Fitting a minibinder to a Halovenus kinase

This site on a kinase from Halovenus poses a problem of mixed chemistry. Nonpolar side chains lie among acidic and basic ones, so a binder must cover oily surface without stranding a charge or pushing like charges together.

Target sequence: MMGEHGHAVVAVCGLPGVGKSTVSSYLTDCLDAVRLRTDAIRKEIIDDPEYTDAERERVYDELFTRTERHLRNGEPVVLDATFADDAHRKRTKRLAENVGVQFQLIRVVCDPAVVEHRIESRDDISDADAAIYRQFKDEFDPLELDYDQVDNSESLSRTRAQVDSLFGTLCP

Starting binder, a helical protein of 71 residues: MSFFERMYERVKDDPELVRLLKELYEADQNADDSPEAQERLLEAQIRFAKALFSMPDKEELFKELFRIMKD

Modelled complex:
Amino acid sequence: MMGEHGHAVVAVCGLPGVGKSTVSSYLTDCLDAVRLRTDAIRKEIIDDPEYTDAERERVYDELFTRTERHLRNGEPVVLDATFADDAHRKRTKRLAENVGVQFQLIRVVCDPAVVEHRIESRDDISDADAAIYRQFKDEFDPLELDYDQVDNSESLSRTRAQVDSLFGTLCP
Amino acid sequence: MSFFERMYERVKDDPELVRLLKELYEADQNADDSPEAQERLLEAQIRFAKALFSMPDKEELFKELFRIMKD
């Protein structure tokens, strides 16, 4: 029942700086959904973060606990997290299957030159920029699940048009 | 030991890195869900990452920094 707003979970993933929050907040409005963010959950449940793998699992466990609760209450959910770990993406899909709702994975991409311009980290944009981008890509698990892609390299209206095309009549 | 305490011990002899780390800490502590605060946090993270490029152990330090960005 994807088109009825109460029966979906959408995971939004992508490298740091691609604009996941731009896509996720628009999707949240489109679907009249609950938006859950790992960054916000970390601040709620961990007082002095060490950013260990164990802490990250605690944050994702809480994310999935809240997701299940909202889905079972008939509320669609948009997940705003890096989702660098494919196990977390797969766990989202399994959760959707167990609840009996639709699952979608949205990969947000953005041209690295555009990312750099938008965040204005241009004090030294040559070798350092390339090295940072390669490090981000190396830390991202390959996407093994089916996904839809949204390119955030151009205007906000062009990004939103791609979301509209993917979700059709659900977006106003 | 918190991420910021660990990173300080690694960069404490470089005043520019210490300054950038302090800015990152403040951005992290002050970040709420607003787009503006999240943009400032990302900018602080990337500025610190770029400055780490000058360190001889930059690859290890990048991995540590990415841990806070990987959520």
């Amino acid at each position: 029942m994807m088109g009825e707003h109460g029966h979906a979970v959408v995971a939004v993933c992508g490298l740091p700086g691609v604009g996941k929050s731009t896509v996720s907040s628009y999707l949240t409005d489109c679907l009249d959904a609950v938006r859950l963010r790992t960054d916000a959950i970390r601040k709620e449940i961990i007082d002095d973060p060490e950013y260990t793998d164990a802490e990250r699992e605690r944050v994702y466990d809480e994310l999935f606990t809240r997701t299940e609760r909202h889905l079972r209450n008939g509320e669609p959910v948009v997940l705003d997290a890096t989702f660098a770990d494919d196990a977390h993406r797969k766990r989202t899909k399994r959760l959707a299957e167990n609840v009996g709702v639709q699952f979608q994975l949205i990969r947000v991409v953005c041209d690295p030159a555009v990312v750099e311009h938008r965040i204005e980290s241009r004090d030294d944009i040559s070798d350092a920029d390339a090295a940072i981008y390669r490090q981000f890509k190396d830390e991202f698990d390959p996407l093994e699940l089916d996904y839809d892609q949204v390119d955030n390299s151009e205007s906000l209206s062009r990004t939103r048009a791609q979301v509209d095309s993917l979700f059709g009549t659900l977006c106003p | 030991m918190s991420f910021f305490e660990r990173m300080y011990e690694r960069v404490k002899d470089d005043p520019e890195l210490v300054r950038l780390l302090k800015e990152l800490y403040e951005a992290d502590q002050n970040a709420d869900d607003s787009p503006e605060a999240q943009e400032r946090l990302l900018e602080a993270q990337i500025r610190f990452a770029k400055a780490l490029f000058s360190m001889p152990d930059k690859e290890e330090l990048f991995k540590e920094l990415f841990r806070i960005m990987k959520d």

Every structure and outcome here comes from computer prediction, not from measurement. Each candidate changes the binder and is compared with the best design so far.

Problem: Binder I68, in helix 4, rests against target Y51. What does I68M do?

Solution: It is predicted to boost binding and is carried forward. M68 still meets Y51, while binder F3 gains contact with target E50 and binder R67 stops packing on Y51. Flexible, unbranched methionine may fit the ring more easily.

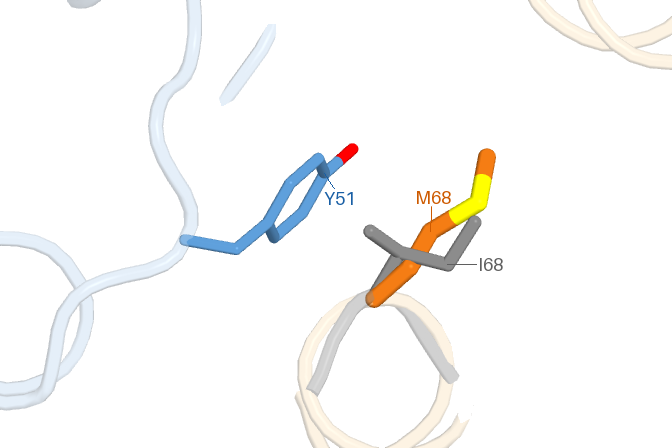
I68M beside target Y51, with the old side chain gray, the new one orange and target residues blue. Here and below, any dashes link polar atoms that lie close in one sampled model; the text goes by what most predictions agree on, which may be fewer bonds.

Problem: In helix 1, binder F3 touches target P49, E50 and Y51, and R6 hydrogen-bonds to the E50 backbone. Binder E43 and M68 meet target I119 and Y51, respectively. How does F3H+R6M+E43A+M68N fare?

Solution: It ranks worse and is dropped. H3 keeps only Y51 and M6 has no steady partner, while A43 and N68 retain their neighbors. A looser hold on the target loop may matter, though the changes cannot be separated.

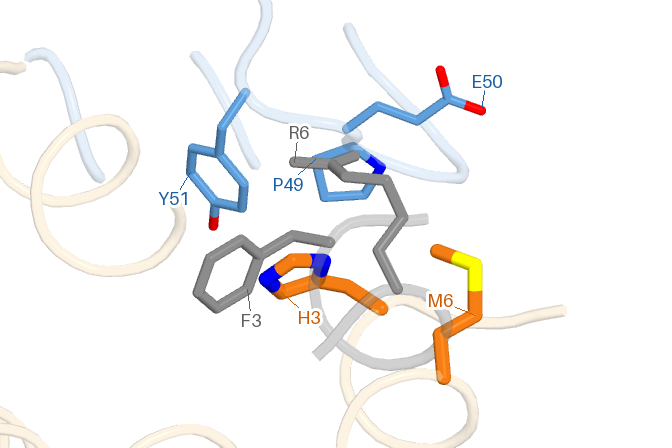
F3H and R6M with target P49, E50 and Y51.

Problem: Binder M1 grazes target E50, while F3 lies on E50 and Y51 and shares a backbone hydrogen bond with target P49. What follows from M1V+F3E?

Solution: Computed binding goes down sharply, and the pair is discarded. E3 keeps those contacts and V1 adds a backbone hydrogen bond to E50, so the contacts do not explain the drop. Perhaps a carboxylate suits this acidic loop poorly.

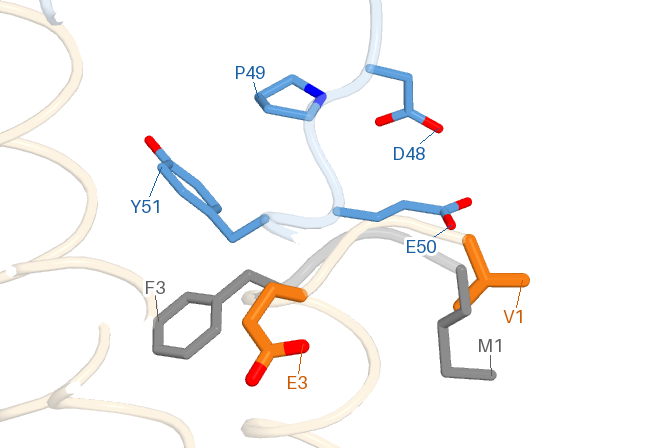
F3E and M1V with target D48, P49, E50 and Y51.

Problem: Binder D33 forms a salt bridge with target R37, and binder A49 sits against target I132. What happens with D33E+A49K?

Solution: The candidate is far less likely to bind, by the model, and is set aside. E33 loses steady contact, although binder D32 takes over the bridge. K49 still meets I132, and crowding a long, charged side chain against that nonpolar residue may be costly.

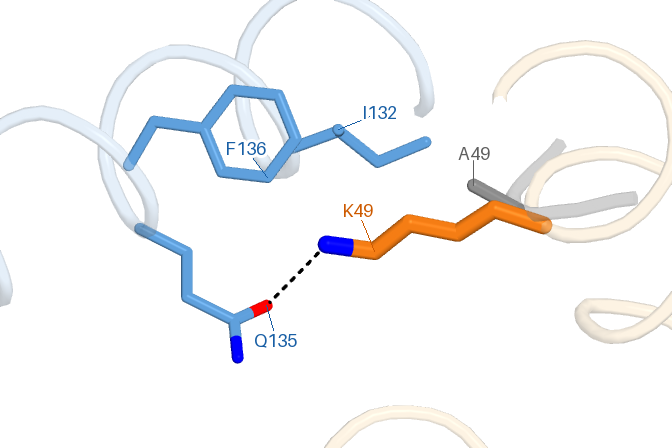
A49K with target I132, Q135 and F136.

Problem: With binder D33 paired to target R37 and binder M68 on target Y51, what does D33M+M68F do?

Solution: It is predicted to destabilize the complex and is not kept. M33 packs against target R37 and A40 but cannot form a salt bridge. F68 stays on Y51, while binder M69 loses its backbone hydrogen bond to target T82. Either loss could contribute.

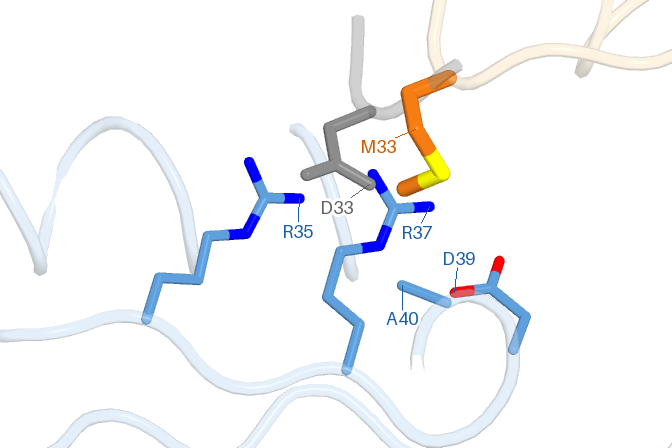
D33M with target R35, R37, D39 and A40.

Problem: Binder F66, in helix 4, covers target P16, F136 and E139, and binder M68 touches target Y51. How does F66V+M68F compare?

Solution: It ranks far worse and is dropped. F68 keeps Y51, but V66 no longer reaches P16, and binder I46 loses F136. Valine probably underfills the space left by the ring, although F68 may share the blame.

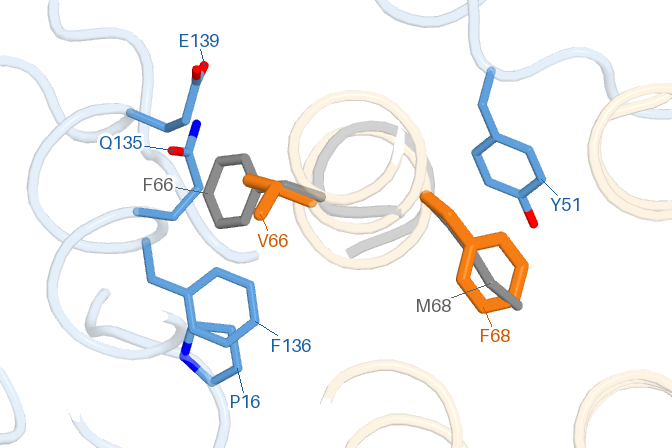
F66V and M68F with target P16, Y51, Q135, F136 and E139.

Problem: Binder F62, also in helix 4, leans on target I132 and Q135. What is the effect of F62L?

Solution: Computed binding stays about level, so F62 remains. L62 makes no steady target contact, which suggests that the ring's packing here adds little.

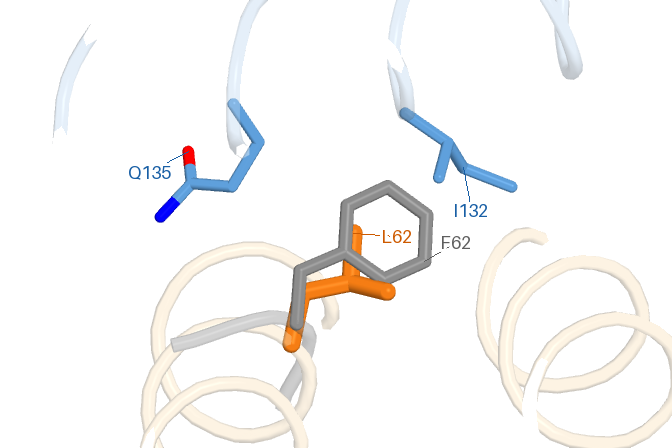
F62L with target I132 and Q135.

Problem: Binder S2 touches target D48, and binder K63 only skims target Q135 and E139. Where does S2A+K63R rank?

Solution: It ranks about the same and is not adopted. A2 merely brushes the target loop, and R63 stays as distant as the lysine. Both positions seem peripheral.

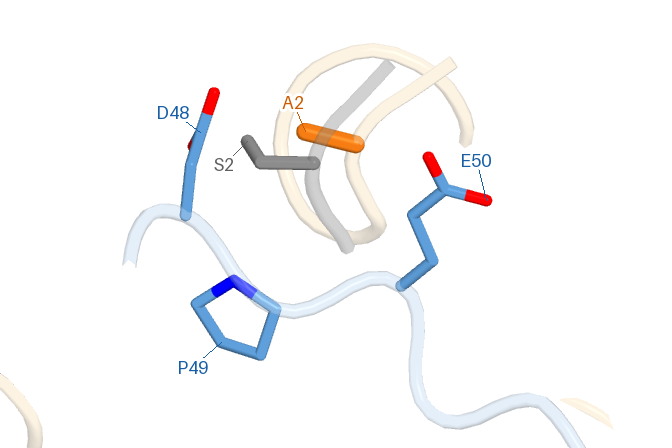
S2A with target D48, P49 and E50.

Problem: Binder E43, in helix 3, lies against target I119, and binder M68 against target Y51. What comes of E43W+M68Y?

Solution: The pair is predicted to diminish binding and is discarded. W43 also reaches target E120, and Y68 keeps Y51, but binder F66 and M69 both lose target P16. The bulky rings may shift helix 4 away from that proline.

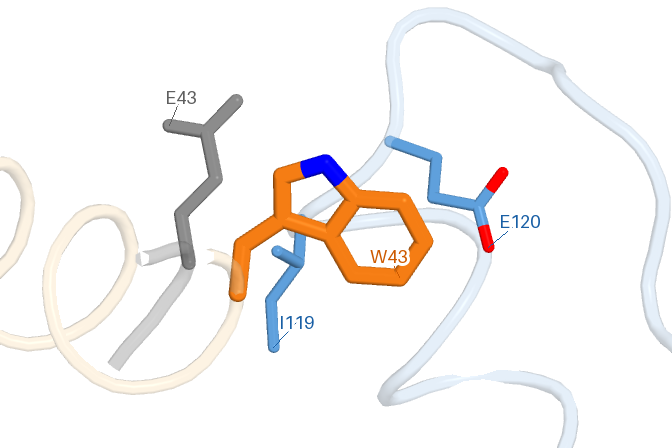
E43W with target I119 and E120.

Problem: Binder S2 sits by target D48, and binder E43 by target I119. What does S2D+E43L do?

Solution: Computed binding goes down, and neither change stays. L43 touches target I119 and E120, while D2 puts a negative charge next to D48. Repulsion is a plausible cause, though it is not tested alone.

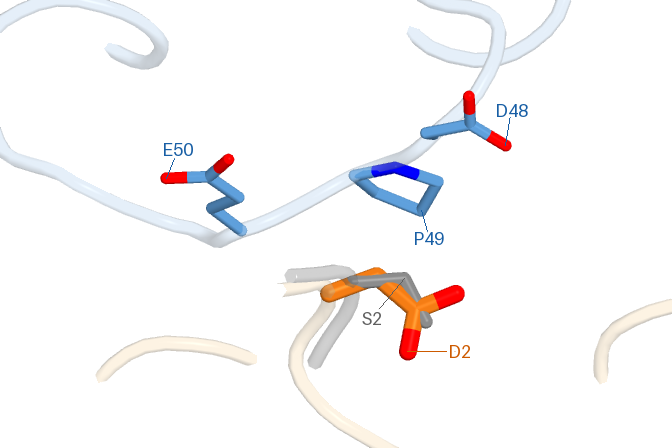
S2D with target D48, P49 and E50.

Problem: Binder L42, in helix 3, contacts target G17 and I119. Binder R67 forms a salt bridge with target D53 and a backbone hydrogen bond to target R56. How does L42F+R67K fare?

Solution: It is predicted to stabilize the complex, and both changes are carried forward. F42 keeps the leucine's partners and adds target P16, V115 and F136. K67 retains the hydrogen bond but loses the bridge. Fuller packing of a nonpolar pocket is the likely gain, though neither change is isolated.

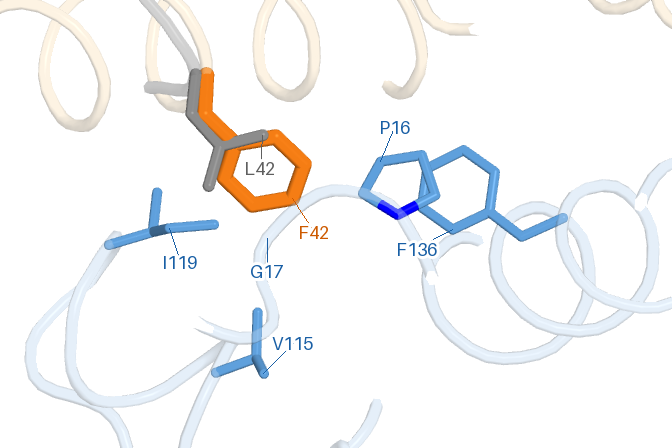
L42F with target P16, G17, V115, I119 and F136.

Problem: Binder Q29, in helix 2, hardly reaches target K43. What happens with Q29R?

Solution: The candidate is about as likely to bind, by the model, and Q29 stays. R29 is similarly remote, so its charge probably has little to act on.

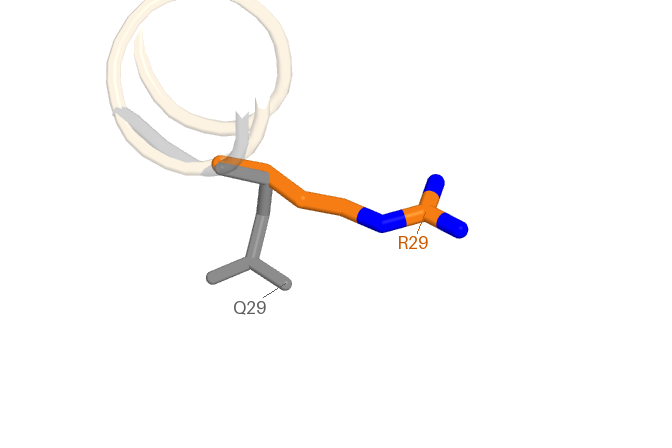
Q29R, with no target residue close enough to be drawn.

Problem: Binder D32 and E39 graze target R37 and R118, respectively, and binder E43 touches target I119. Binder K50 forms salt bridges with target E116, E120 and D129 but lies near target R122. What follows from D32L+E39Q+E43A+K50R?

Solution: Computed binding goes up, and the set is carried forward. L32 packs against target D39, A40 and K43, while Q39 and A43 only brush I119. R50 bridges E116 and D129 without the close approach to R122, and binder D28 gains a bridge to target K43. Added packing and a better charge balance may both help, but no change can be credited alone.

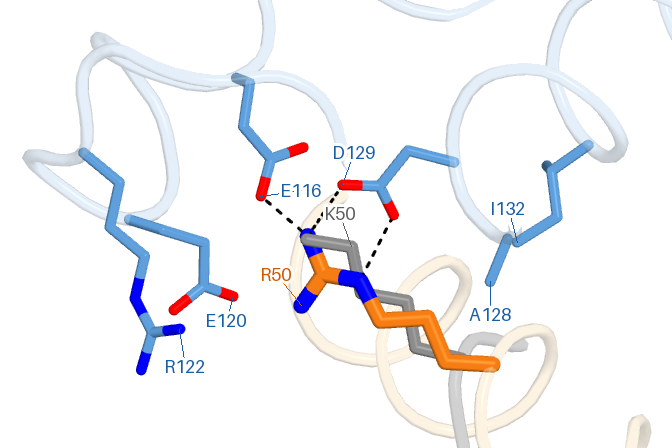
K50R with target E116, E120, R122, A128, D129 and I132.

Problem: Binder A43 skims target I119, and R50 pairs with target E116 and D129. Binder K67 hydrogen-bonds to target R56, and M68 meets target Y51. How does A43E+R50K+K67R+M68I compare?

Solution: This return to starting residues ranks worse and is dropped. E43 and I68 pack on I119 and Y51. K50 and R67 regain bridges to target E120 and D53, but sit near the positive R122 and R56. Those repulsions may offset the bridges, and undoing the earlier I68M gain probably costs something too.

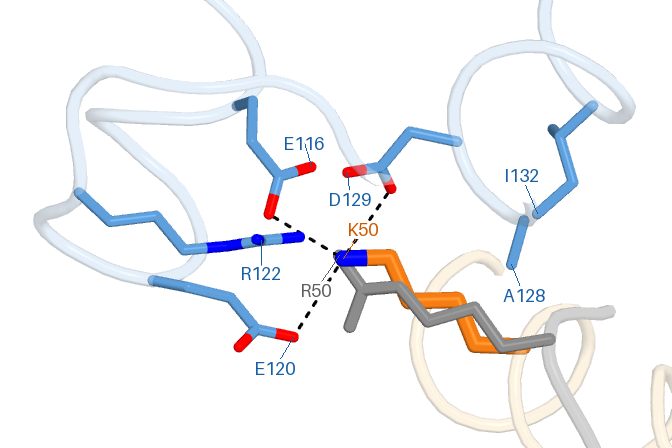
R50K with target E116, E120, R122, A128, D129 and I132.

Problem: Binder R50 bridges target E116 and D129, F66 covers target P16, F136 and E139, and K70 lies against target R56. The binder's terminal D71 hydrogen-bonds to target T38, Y60 and T82 and bridges target R42 and R56. What does R50F+F66V+K70E+D71E do?

Solution: It is predicted to diminish binding and is set aside. F50 trades salt bridges for packing, V66 misses P16, and E70 approaches the like charge of E139. E71 keeps T38 and R42 but loses its other bonds, perhaps because glutamate is too long for that polar niche. Any of these could account for the decline.

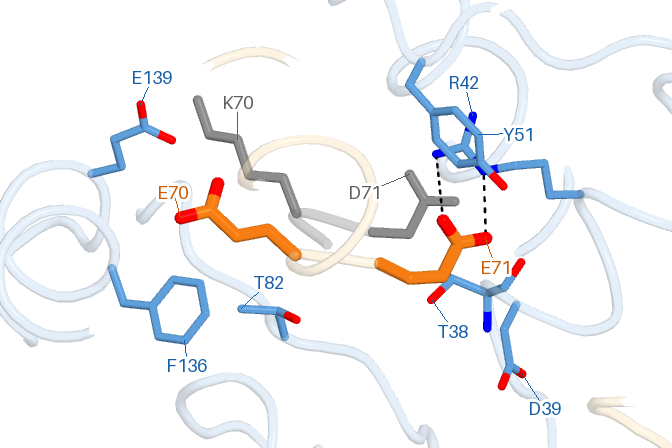
D71E and K70E with target T38, D39, R42, Y51, T82, F136 and E139.

Problem: Binder S2 now only brushes target D48, P49 and E50, while binder I46 packs against target I119 and F136. What is the effect of S2G+I46M?

Solution: Computed binding hardly moves, and the pair is not adopted. G2 stays marginal, while M46 additionally reaches target I132 and Y133. Isoleucine may already cover this patch well enough.

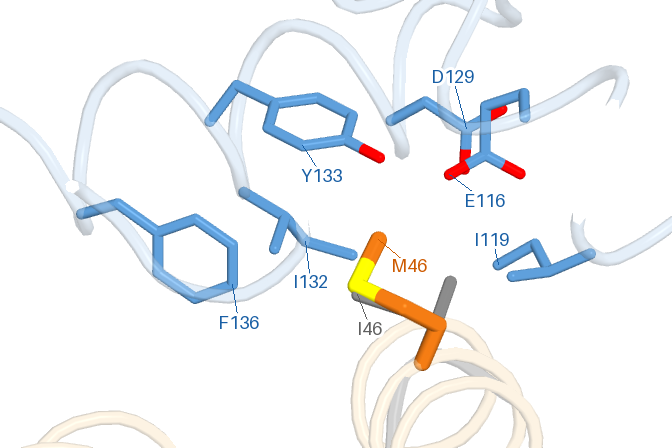
I46M with target E116, I119, D129, I132, Y133 and F136.

Problem: Binder D28 bridges target K43, and Q38 hydrogen-bonds to target D39. Binder F53 rests on target A128 and A131, and M69 on target P16 and F136. How does D28T+Q38R+F53M+M69A fare?

Solution: It is less likely to bind, by the model, and is discarded. T28 loses K43, M53 has no steady contact, and A69 keeps only a backbone hydrogen bond to target T82. R38 bridges target D39 and D80 but lies near target R37. The lost packing and pairing probably outweigh the new bridges.

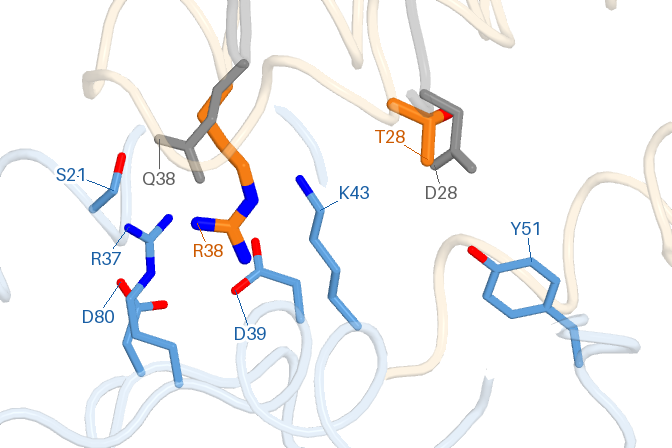
Q38R and D28T with target S21, R37, D39, K43, Y51 and D80.

The best design overall carries D32L+E39Q+L42F+E43A+K50R+R67K+I68M. It ranks far better than the start, and its interface is predicted with confidence.

Final binder sequence: MSFFERMYERVKDDPELVRLLKELYEADQNALDSPEAQQRLFAAQIRFARALFSMPDKEELFKELFKMMKD

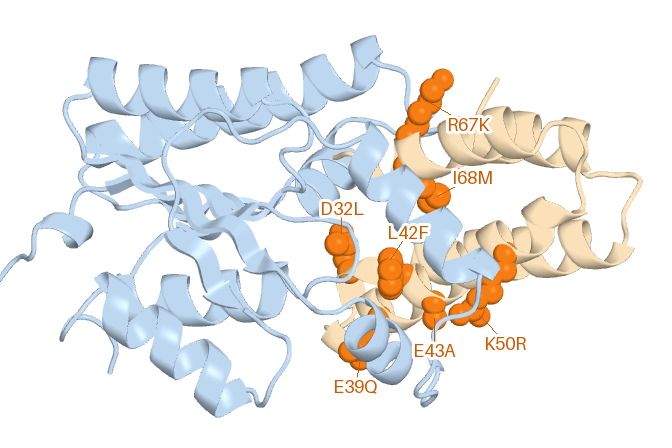
The final complex, with the target pale blue, the binder pale orange and side chains that differ from the start as orange spheres.

The predictions favor a nonpolar center, with binder F42, I46, F66 and M69 covering the patch around target P16, I119 and F136. Phenylalanine appears to suit 42 and 66, methionine seems tolerated at 46, and a small residue fits at 49, against target I132. At target Y51 they favor binder F3 and M68, the latter being the only gain shown by a lone change. Binder L32 and F53 extend the packing.

Around that center, the predictions favor matched charges: binder R50 facing target E116 and D129, binder D28 facing target K43, and a short acidic D71 among target T38, R42, R56 and Y60. Binder positions 29, 62 and 63 seem to matter little. Although the evidence comes from combined changes, it argues against acids at binder positions 2 and 3, lysine at 49, small side chains at 66 and 69, and rings at 68. Extra contacts alone do not reliably improve predicted binding.